The target is a bacterial ferredoxin.

Target sequence: MALVITSACIDVKDGACTKVCPVDCIYEGGRMFYIHPVECVECGLCETICPVDAIAYDDELTPEMLPFATINRDYFSDAVTRLGEPGGWSVETTTTLDHPTVSDWQANGQEKPQT

Starting minibinder sequence: SREMIKRIFERRIRTLERIAKRGGPYAKKLRRFIKRLKRFVKRLLRSGDEKYAIRFDKKLMIFINYL

A model of the two together, with the target as the first chain:
């Protein structure tokens, strides 16, 4: 059980979530932050404080949000950052890398059509 | 000590409950959070990890300041 950062974070990166995480399991990528699903203790501070509502509990994801559970998890895999399970954010884990799906996300910065 | 840490979290929860009762755009979200926080604090106190509990309280204080 973990929290998941979703598409609303892309190109926003507000950062309140990183300041309140008690285990520092929120890692900075290029276009968004990513939550490490194994390190997360499901305290809920980040979800409550996010001003753009980018963060959700993994058992409350909408269909639109569901791919982001995989995106947050795979960010730490050898295919993306090779961070594995670092045991908490440090300056060494900050990067401009993103999951490929996030890198390609509306590649020219366009918002979703409905708004 | 565990008893001191327990009293700190009880105080934090009362503060959050008062903020939630004031209403406004965060009230529903905060009430859901408080339920989860109570469960989390029970786990945290049972663990006996006082250093972690103190670290969590510092983050909880920062969180409260955002409200």
């Amino acid at each position: 059980m973990a929290l998941v950062i979703t598409s609303a974070c892309i190109d926003v990166k507000d950062g309140a979530c990183t300041k309140v995480c008690p285990v520092d399991c929120i890692y900075e990528g290029g276009r968004m932050f990513y939550i490490h699903p194994v390190e997360c203790v499901e305290c809920g501070l980040c979800e409550t404080i996010c001003p753009v509502d980018a963060i959700a509990y993994d058992d409350e994801l909408t269909p639109e949000m569901l791919p982001f559970a995989t995106i947050n998890r795979d960010y730490f895999s050898d295919a993306v950052t090779r961070l594995g399970e670092p045991g908490g954010w440090s300056v060494e884990t900050t990067t401009t890398l993103d999951h490929p799906t996030v890198s390609d996300w509306q590649a020219n910065g366009q918002e979703k059509p409905q708004t | 000590s565990r008893e001191m840490i327990k009293r700190i979290f009880e105080r934090r929860i009362r503060t959050l409950e008062r903020i939630a009762k004031r209403g406004g755009p965060y009230a529903k979200k905060l009430r859901r959070f408080i339920k989860r926080l109570k469960r989390f604090v029970k786990r945290l106190l049972r663990s006996g990890d006082e250093k972690y509990a103190i670290r969590f309280d510092k983050k909880l204080m920062i969180f409260i300041n955002y409200l």

Every structure and outcome described here is a computed prediction, not a measurement.

What does R36K+K59E do to the starting design? The binder's R36 rests against target Y57 and pairs with E60, while its K59 hydrogen-bonds to the target's K19 backbone, lies along V20, C21 and P22, and pairs with D24. The mutant ranks lower, so the start remains the incumbent. Its placement is too uncertain to read contacts from, though a glutamate near target D24 would plausibly be repelled.

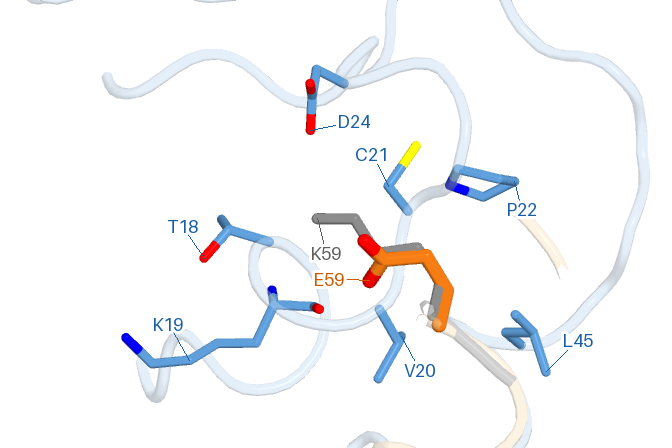
K59E beside target K19 to P22 and D24, with the old side chain gray, the new one orange and target residues blue. Here and below, any dashes link polar atoms that lie close in one sampled model; some don't hold up in repeat predictions, and the text doesn't count them.

How does F33S fare, removing a ring on the binder's second helix that covers target G44 and L45? It is predicted to be neutral and is not kept. Serine hydrogen-bonds to target T48, which may offset the lost nonpolar contact.

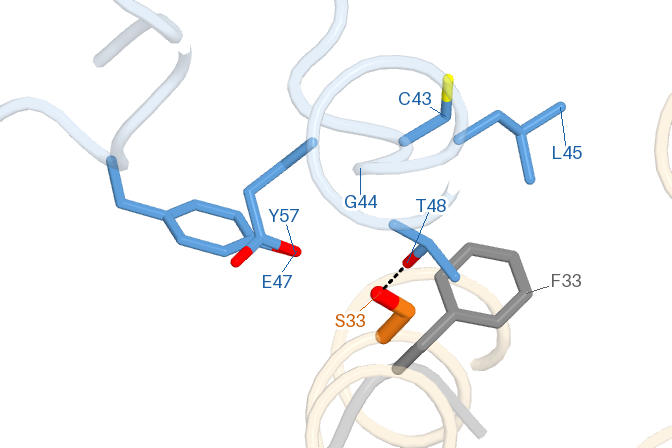
F33S with target G44, L45 and T48.

What about R32H next door, where the binder's arginine forms a salt bridge with target E60? The mutant ranks level with the incumbent, which stays. Histidine hydrogen-bonds to the same glutamate, and binder R36 gains a bridge to target D59, so the exchange probably evens out.

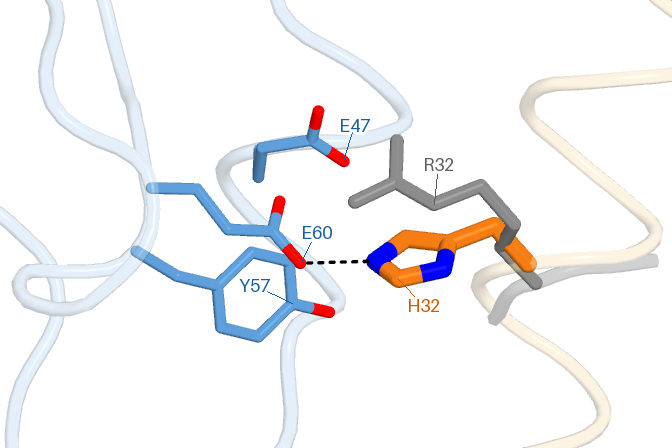
R32H near target E47, Y57 and E60.

What if the ring over target G44 and L45 acquires a hydroxyl, through F33Y? This comes out ahead in the prediction and becomes the incumbent. Tyrosine keeps those contacts, reaches target C43 and T48, and hydrogen-bonds to the C43 backbone. The likely advantage is a polar anchor added without sacrificing the ring.

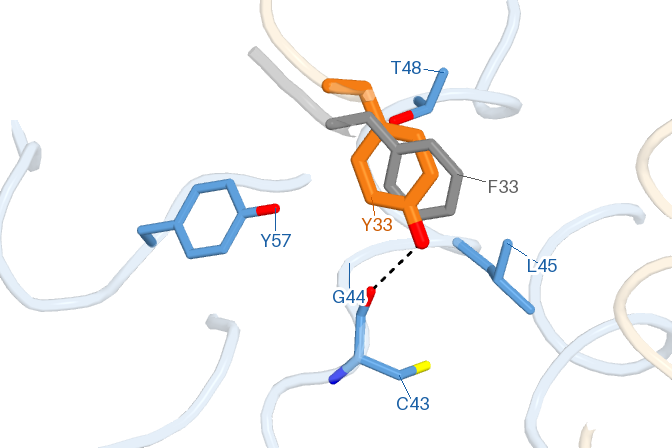
F33Y among target C43, G44, L45 and T48.

On the binder's third helix, I62 only grazes target K19 and V20. What comes of I62Y? The ranking hardly moves, and isoleucine stays. Tyrosine settles against both residues, but binder Y66 loses target A16 and V20, and binder Y33 eases away from target C43, perhaps cancelling the gain.

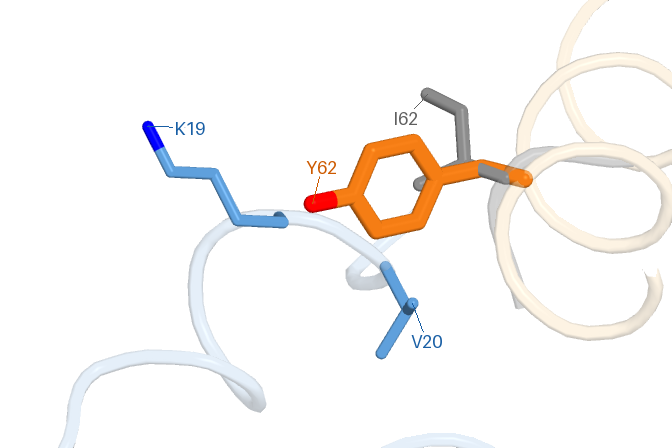
I62Y beside target K19 and V20.

Where would you place R36L+F40N? Binder R36 meets target Y57 and E60, and binder F40 covers target V41 and C43. The pair is predicted to be deleterious and is dropped. Leucine still touches Y57 but cannot form the salt bridge, while asparagine merely brushes target E42 and C43. Lost charge pairing, lost nonpolar cover or both could be responsible.

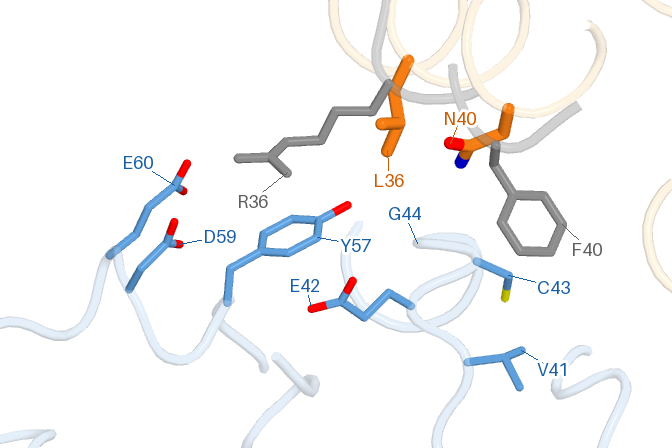
R36L+F40N with target V41 to G44, Y57 and E60.

And R36N+Y66V? It replaces the same arginine at target Y57 and E60, along with a third-helix tyrosine lying against target A16, V20 and I49. This mutant ranks far lower than the incumbent. Asparagine hydrogen-bonds to Y57 without the bridge to E60, and valine reaches only I49. Both side chains may be too short for their sites, but their effects cannot be separated.

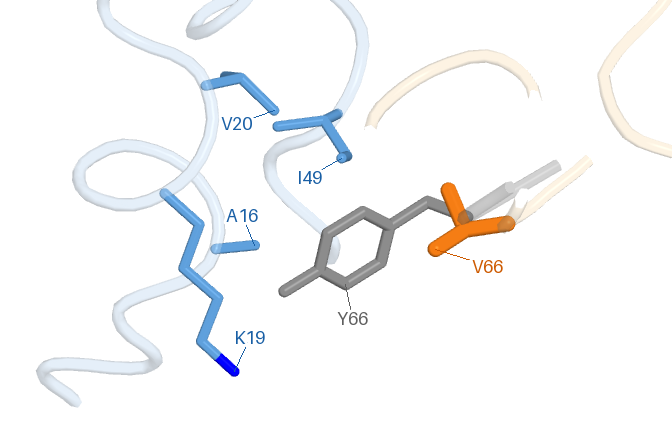
Y66V near target A16, K19, V20 and I49.

Binder Y33 bonds to the target's C43 backbone and contacts C43, G44, L45 and T48. How does Y33Q compare? It comes out behind in the prediction, so tyrosine stays. Glutamine keeps the backbone bond, touches G44 and L45, and adds a hydrogen bond to target Y57, but no longer fits closely against C43 or T48. Hydrogen bonding apparently cannot replace the ring's broad surface.

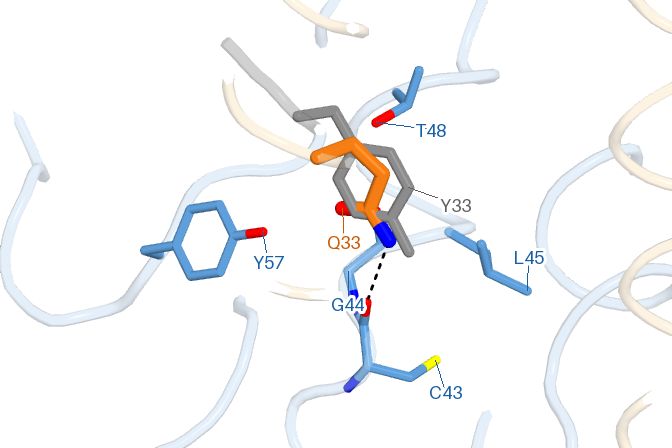
Y33Q with target C43 to L45, T48 and Y57.

What follows from Y52L, where the binder's third-helix tyrosine leans on target V23? The mutant ranks higher and takes over as the incumbent. Leucine only skims target P22, V23 and V41, so its own contacts do not explain the result. The benefit may be indirect, since binder R36 and R43 gain salt bridges to target D59 and E42, respectively, although some nonpolar contacts lapse elsewhere.

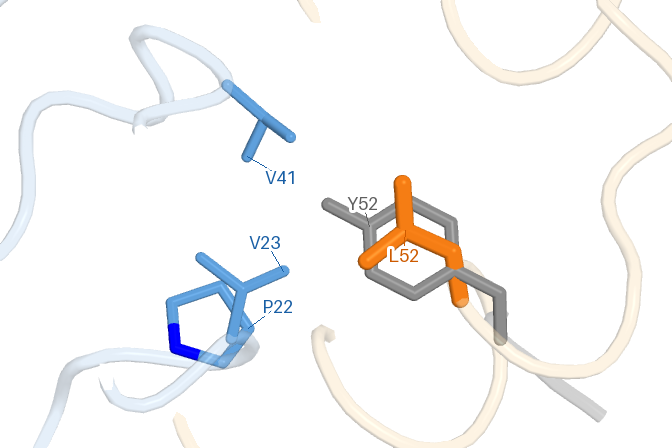
Y52L beside target P22, V23 and V41.

Binder F63 sits against L45, T48 and I49 on a target helix. What does F63I do? It is predicted to be neutral and is not carried forward. Isoleucine retains only I49, and binder R32 loses its bridges to target E47 and E60, suggesting that neither the ring nor those bridges are essential.

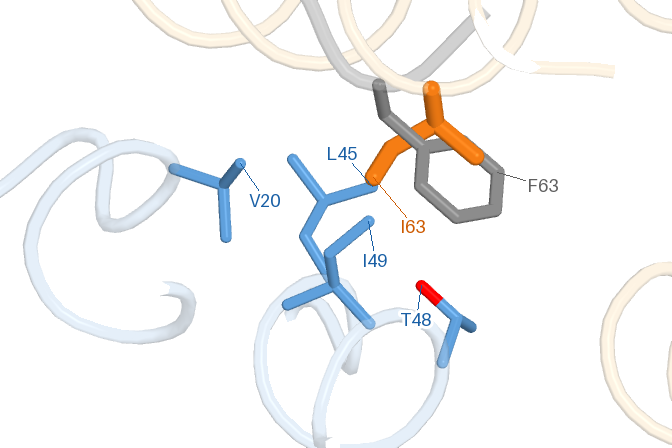
F63I with target V20, L45, T48 and I49.

How about F63V, a still smaller replacement for the ring on target L45, T48 and I49? It ranks about the same as the incumbent, which is retained. Valine touches target V20 and L45, and binder I62 also meets V20. This patch seems to accept several nonpolar shapes.

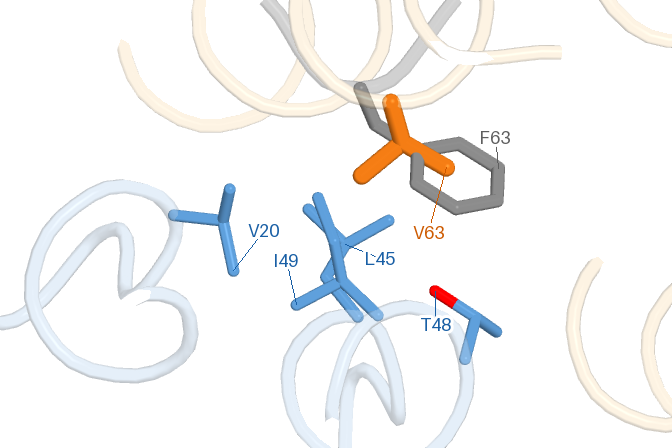
F63V with target V20, L45, T48 and I49.

What would you expect of K59P+F63L? Binder K59 bonds to the target's K19 backbone and follows V20 to P22, while binder F63 covers target L45, T48 and I49. The prediction puts this mutant far behind, and it is set aside. Leucine preserves the ring's contacts, whereas proline loses the hydrogen bond and target C21. Proline also tends to disrupt helices, making it the likelier cause, though it is not tested alone.

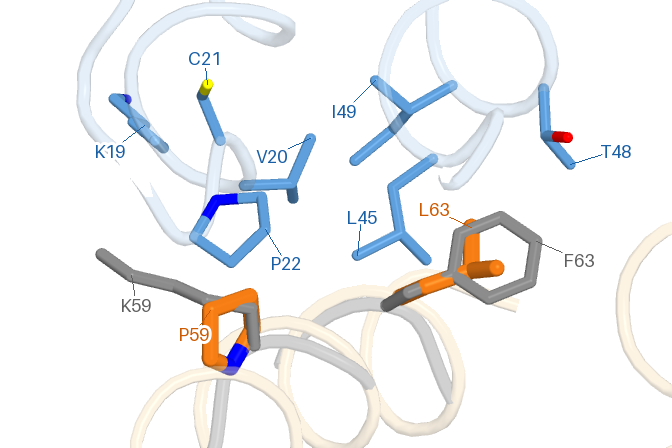
K59P+F63L beside target K19 to P22, L45, T48 and I49.

What happens with Y33F in the present incumbent, whose tyrosine bonds to the target's C43 backbone and covers G44, L45 and T48? The substitution is predicted to be deleterious, and Y33 remains. Phenylalanine covers the same residues but lacks the hydrogen bond, which points to the hydroxyl as the source of tyrosine's advantage.

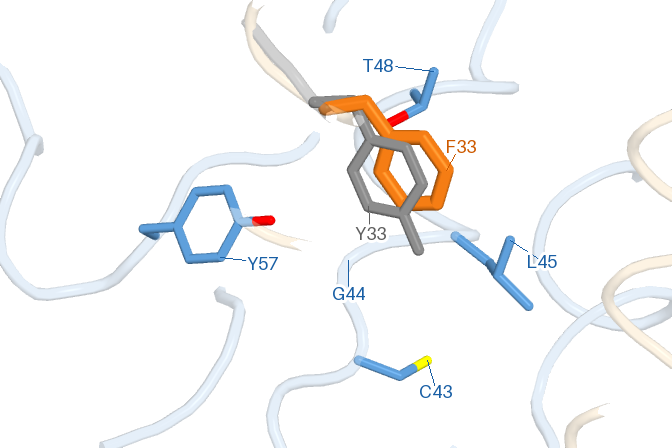
Y33F among target C43, G44, L45 and T48.

Where does I5F+F63L land? Binder I5, on the first helix, has no lasting contact with the target, and binder F63 rests on target L45, T48 and I49. The pair is predicted to be beneficial and gives the new incumbent. F5 likewise makes no steady contact, and L63 keeps the ring's partners, while binder L52 and I62 settle onto target P22 and V20, respectively. Leucine may let the helix seat better, or F5 may adjust the binder's fold; neither can be credited alone.

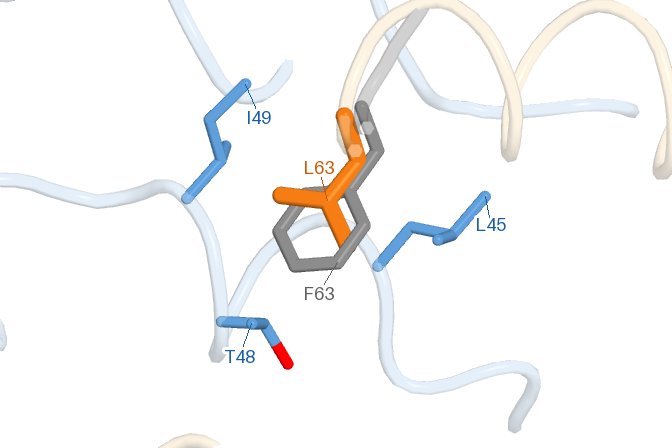
F63L against target L45, T48 and I49.

What is the effect of R36F+K59Q? Binder R36 now touches target Y57 and bridges to D59 and E60, while binder K59 still holds the target's K19 to P22 stretch. The mutant ranks far lower and is not kept. Phenylalanine retains Y57 without the bridges, and glutamine bonds to the K19 and V20 backbones but loses C21. Removing positive charges that face an acidic target is a plausible cause, even though binder R32 and R55 form new salt bridges.

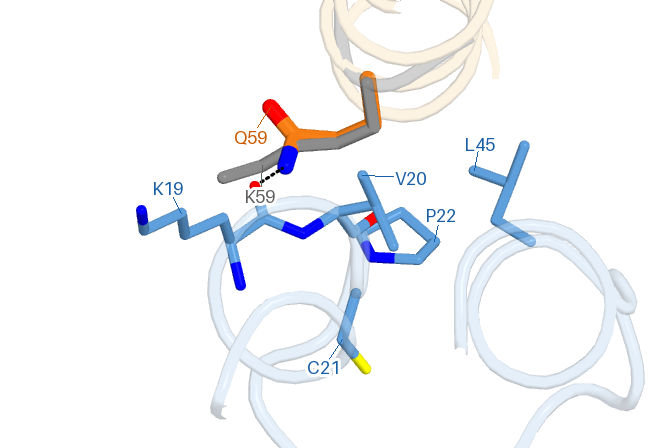
K59Q beside target K19, V20, C21 and P22.

How does F40V+K59H turn out, given that binder F40 spans target V41, E42 and C43, and binder K59 bonds to the target's K19 backbone and lines V20 to P22? It is predicted to be strongly deleterious, leaving the incumbent in place. Valine reaches only C43, and histidine stays along V20 to P22 without the hydrogen bond. Binder L52 and F56 also lose target P22, so the substitutions may loosen the surrounding interface.

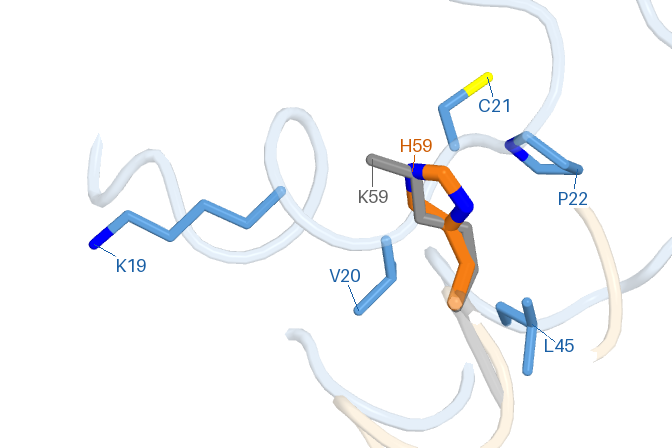
K59H beside target K19, V20, C21 and P22.

And what of Y33N+R36L? Binder Y33 bonds to the target's C43 backbone and covers G44, L45 and T48, while binder R36 engages target Y57, D59 and E60. This mutant comes out far behind in the prediction. Asparagine hydrogen-bonds to target E47 and T48 instead, and leucine keeps only Y57. The cost probably reflects losing the ring, its backbone anchor and the salt bridges together.

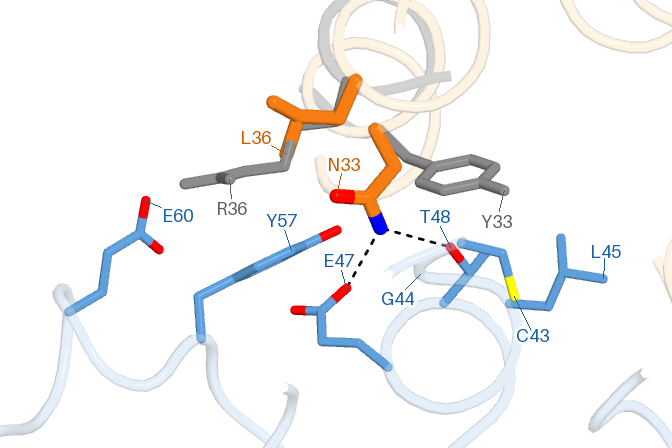
Y33N+R36L with target C43 to L45, E47, T48, Y57 and E60.

The best design overall carries I5F+F33Y+Y52L+F63L. It ranks far higher than the start, and its interface is predicted with confidence.

Final sequence: SREMFKRIFERRIRTLERIAKRGGPYAKKLRRYIKRLKRFVKRLLRSGDEKLAIRFDKKLMILINYL

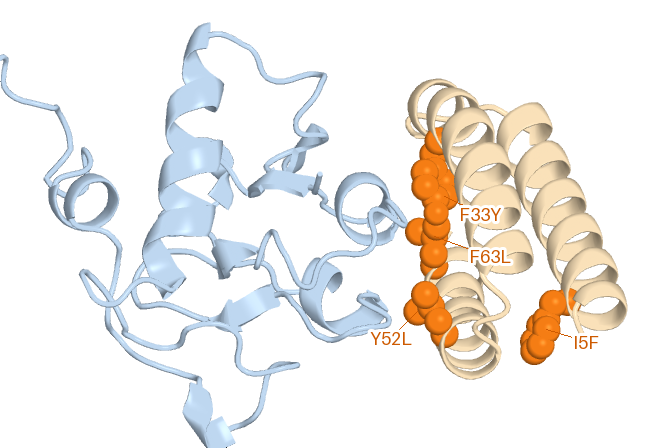
The final complex, with the target pale blue, the binder pale orange and the side chains that differ from the start as orange spheres.

So what does this ferredoxin want from a binder? The predictions favor a nonpolar face on the second and third helices, bordered by positive charges. The clearest preference is for tyrosine at binder position 33, combining a ring over target G44, L45 and T48 with a hydrogen bond to the C43 backbone. Binder F40 and F56 extend that cover across target V41 to C43, L45 and P22. Around them, binder R36 pairs with target D59 and E60, binder K29 and R43 combine backbone bonds with bridges to target D53 and E42, and binder K59 reaches the target's K19 backbone.

Leucine is favored over tyrosine at binder position 52, while position 63 accepts several nonpolar side chains, with leucine favored in combination with F5. The predictions argue against giving up either the ring or the hydroxyl of Y33. They also disfavor replacing binder R36 or K59 and shrinking F40 or Y66, although that evidence comes only from paired substitutions.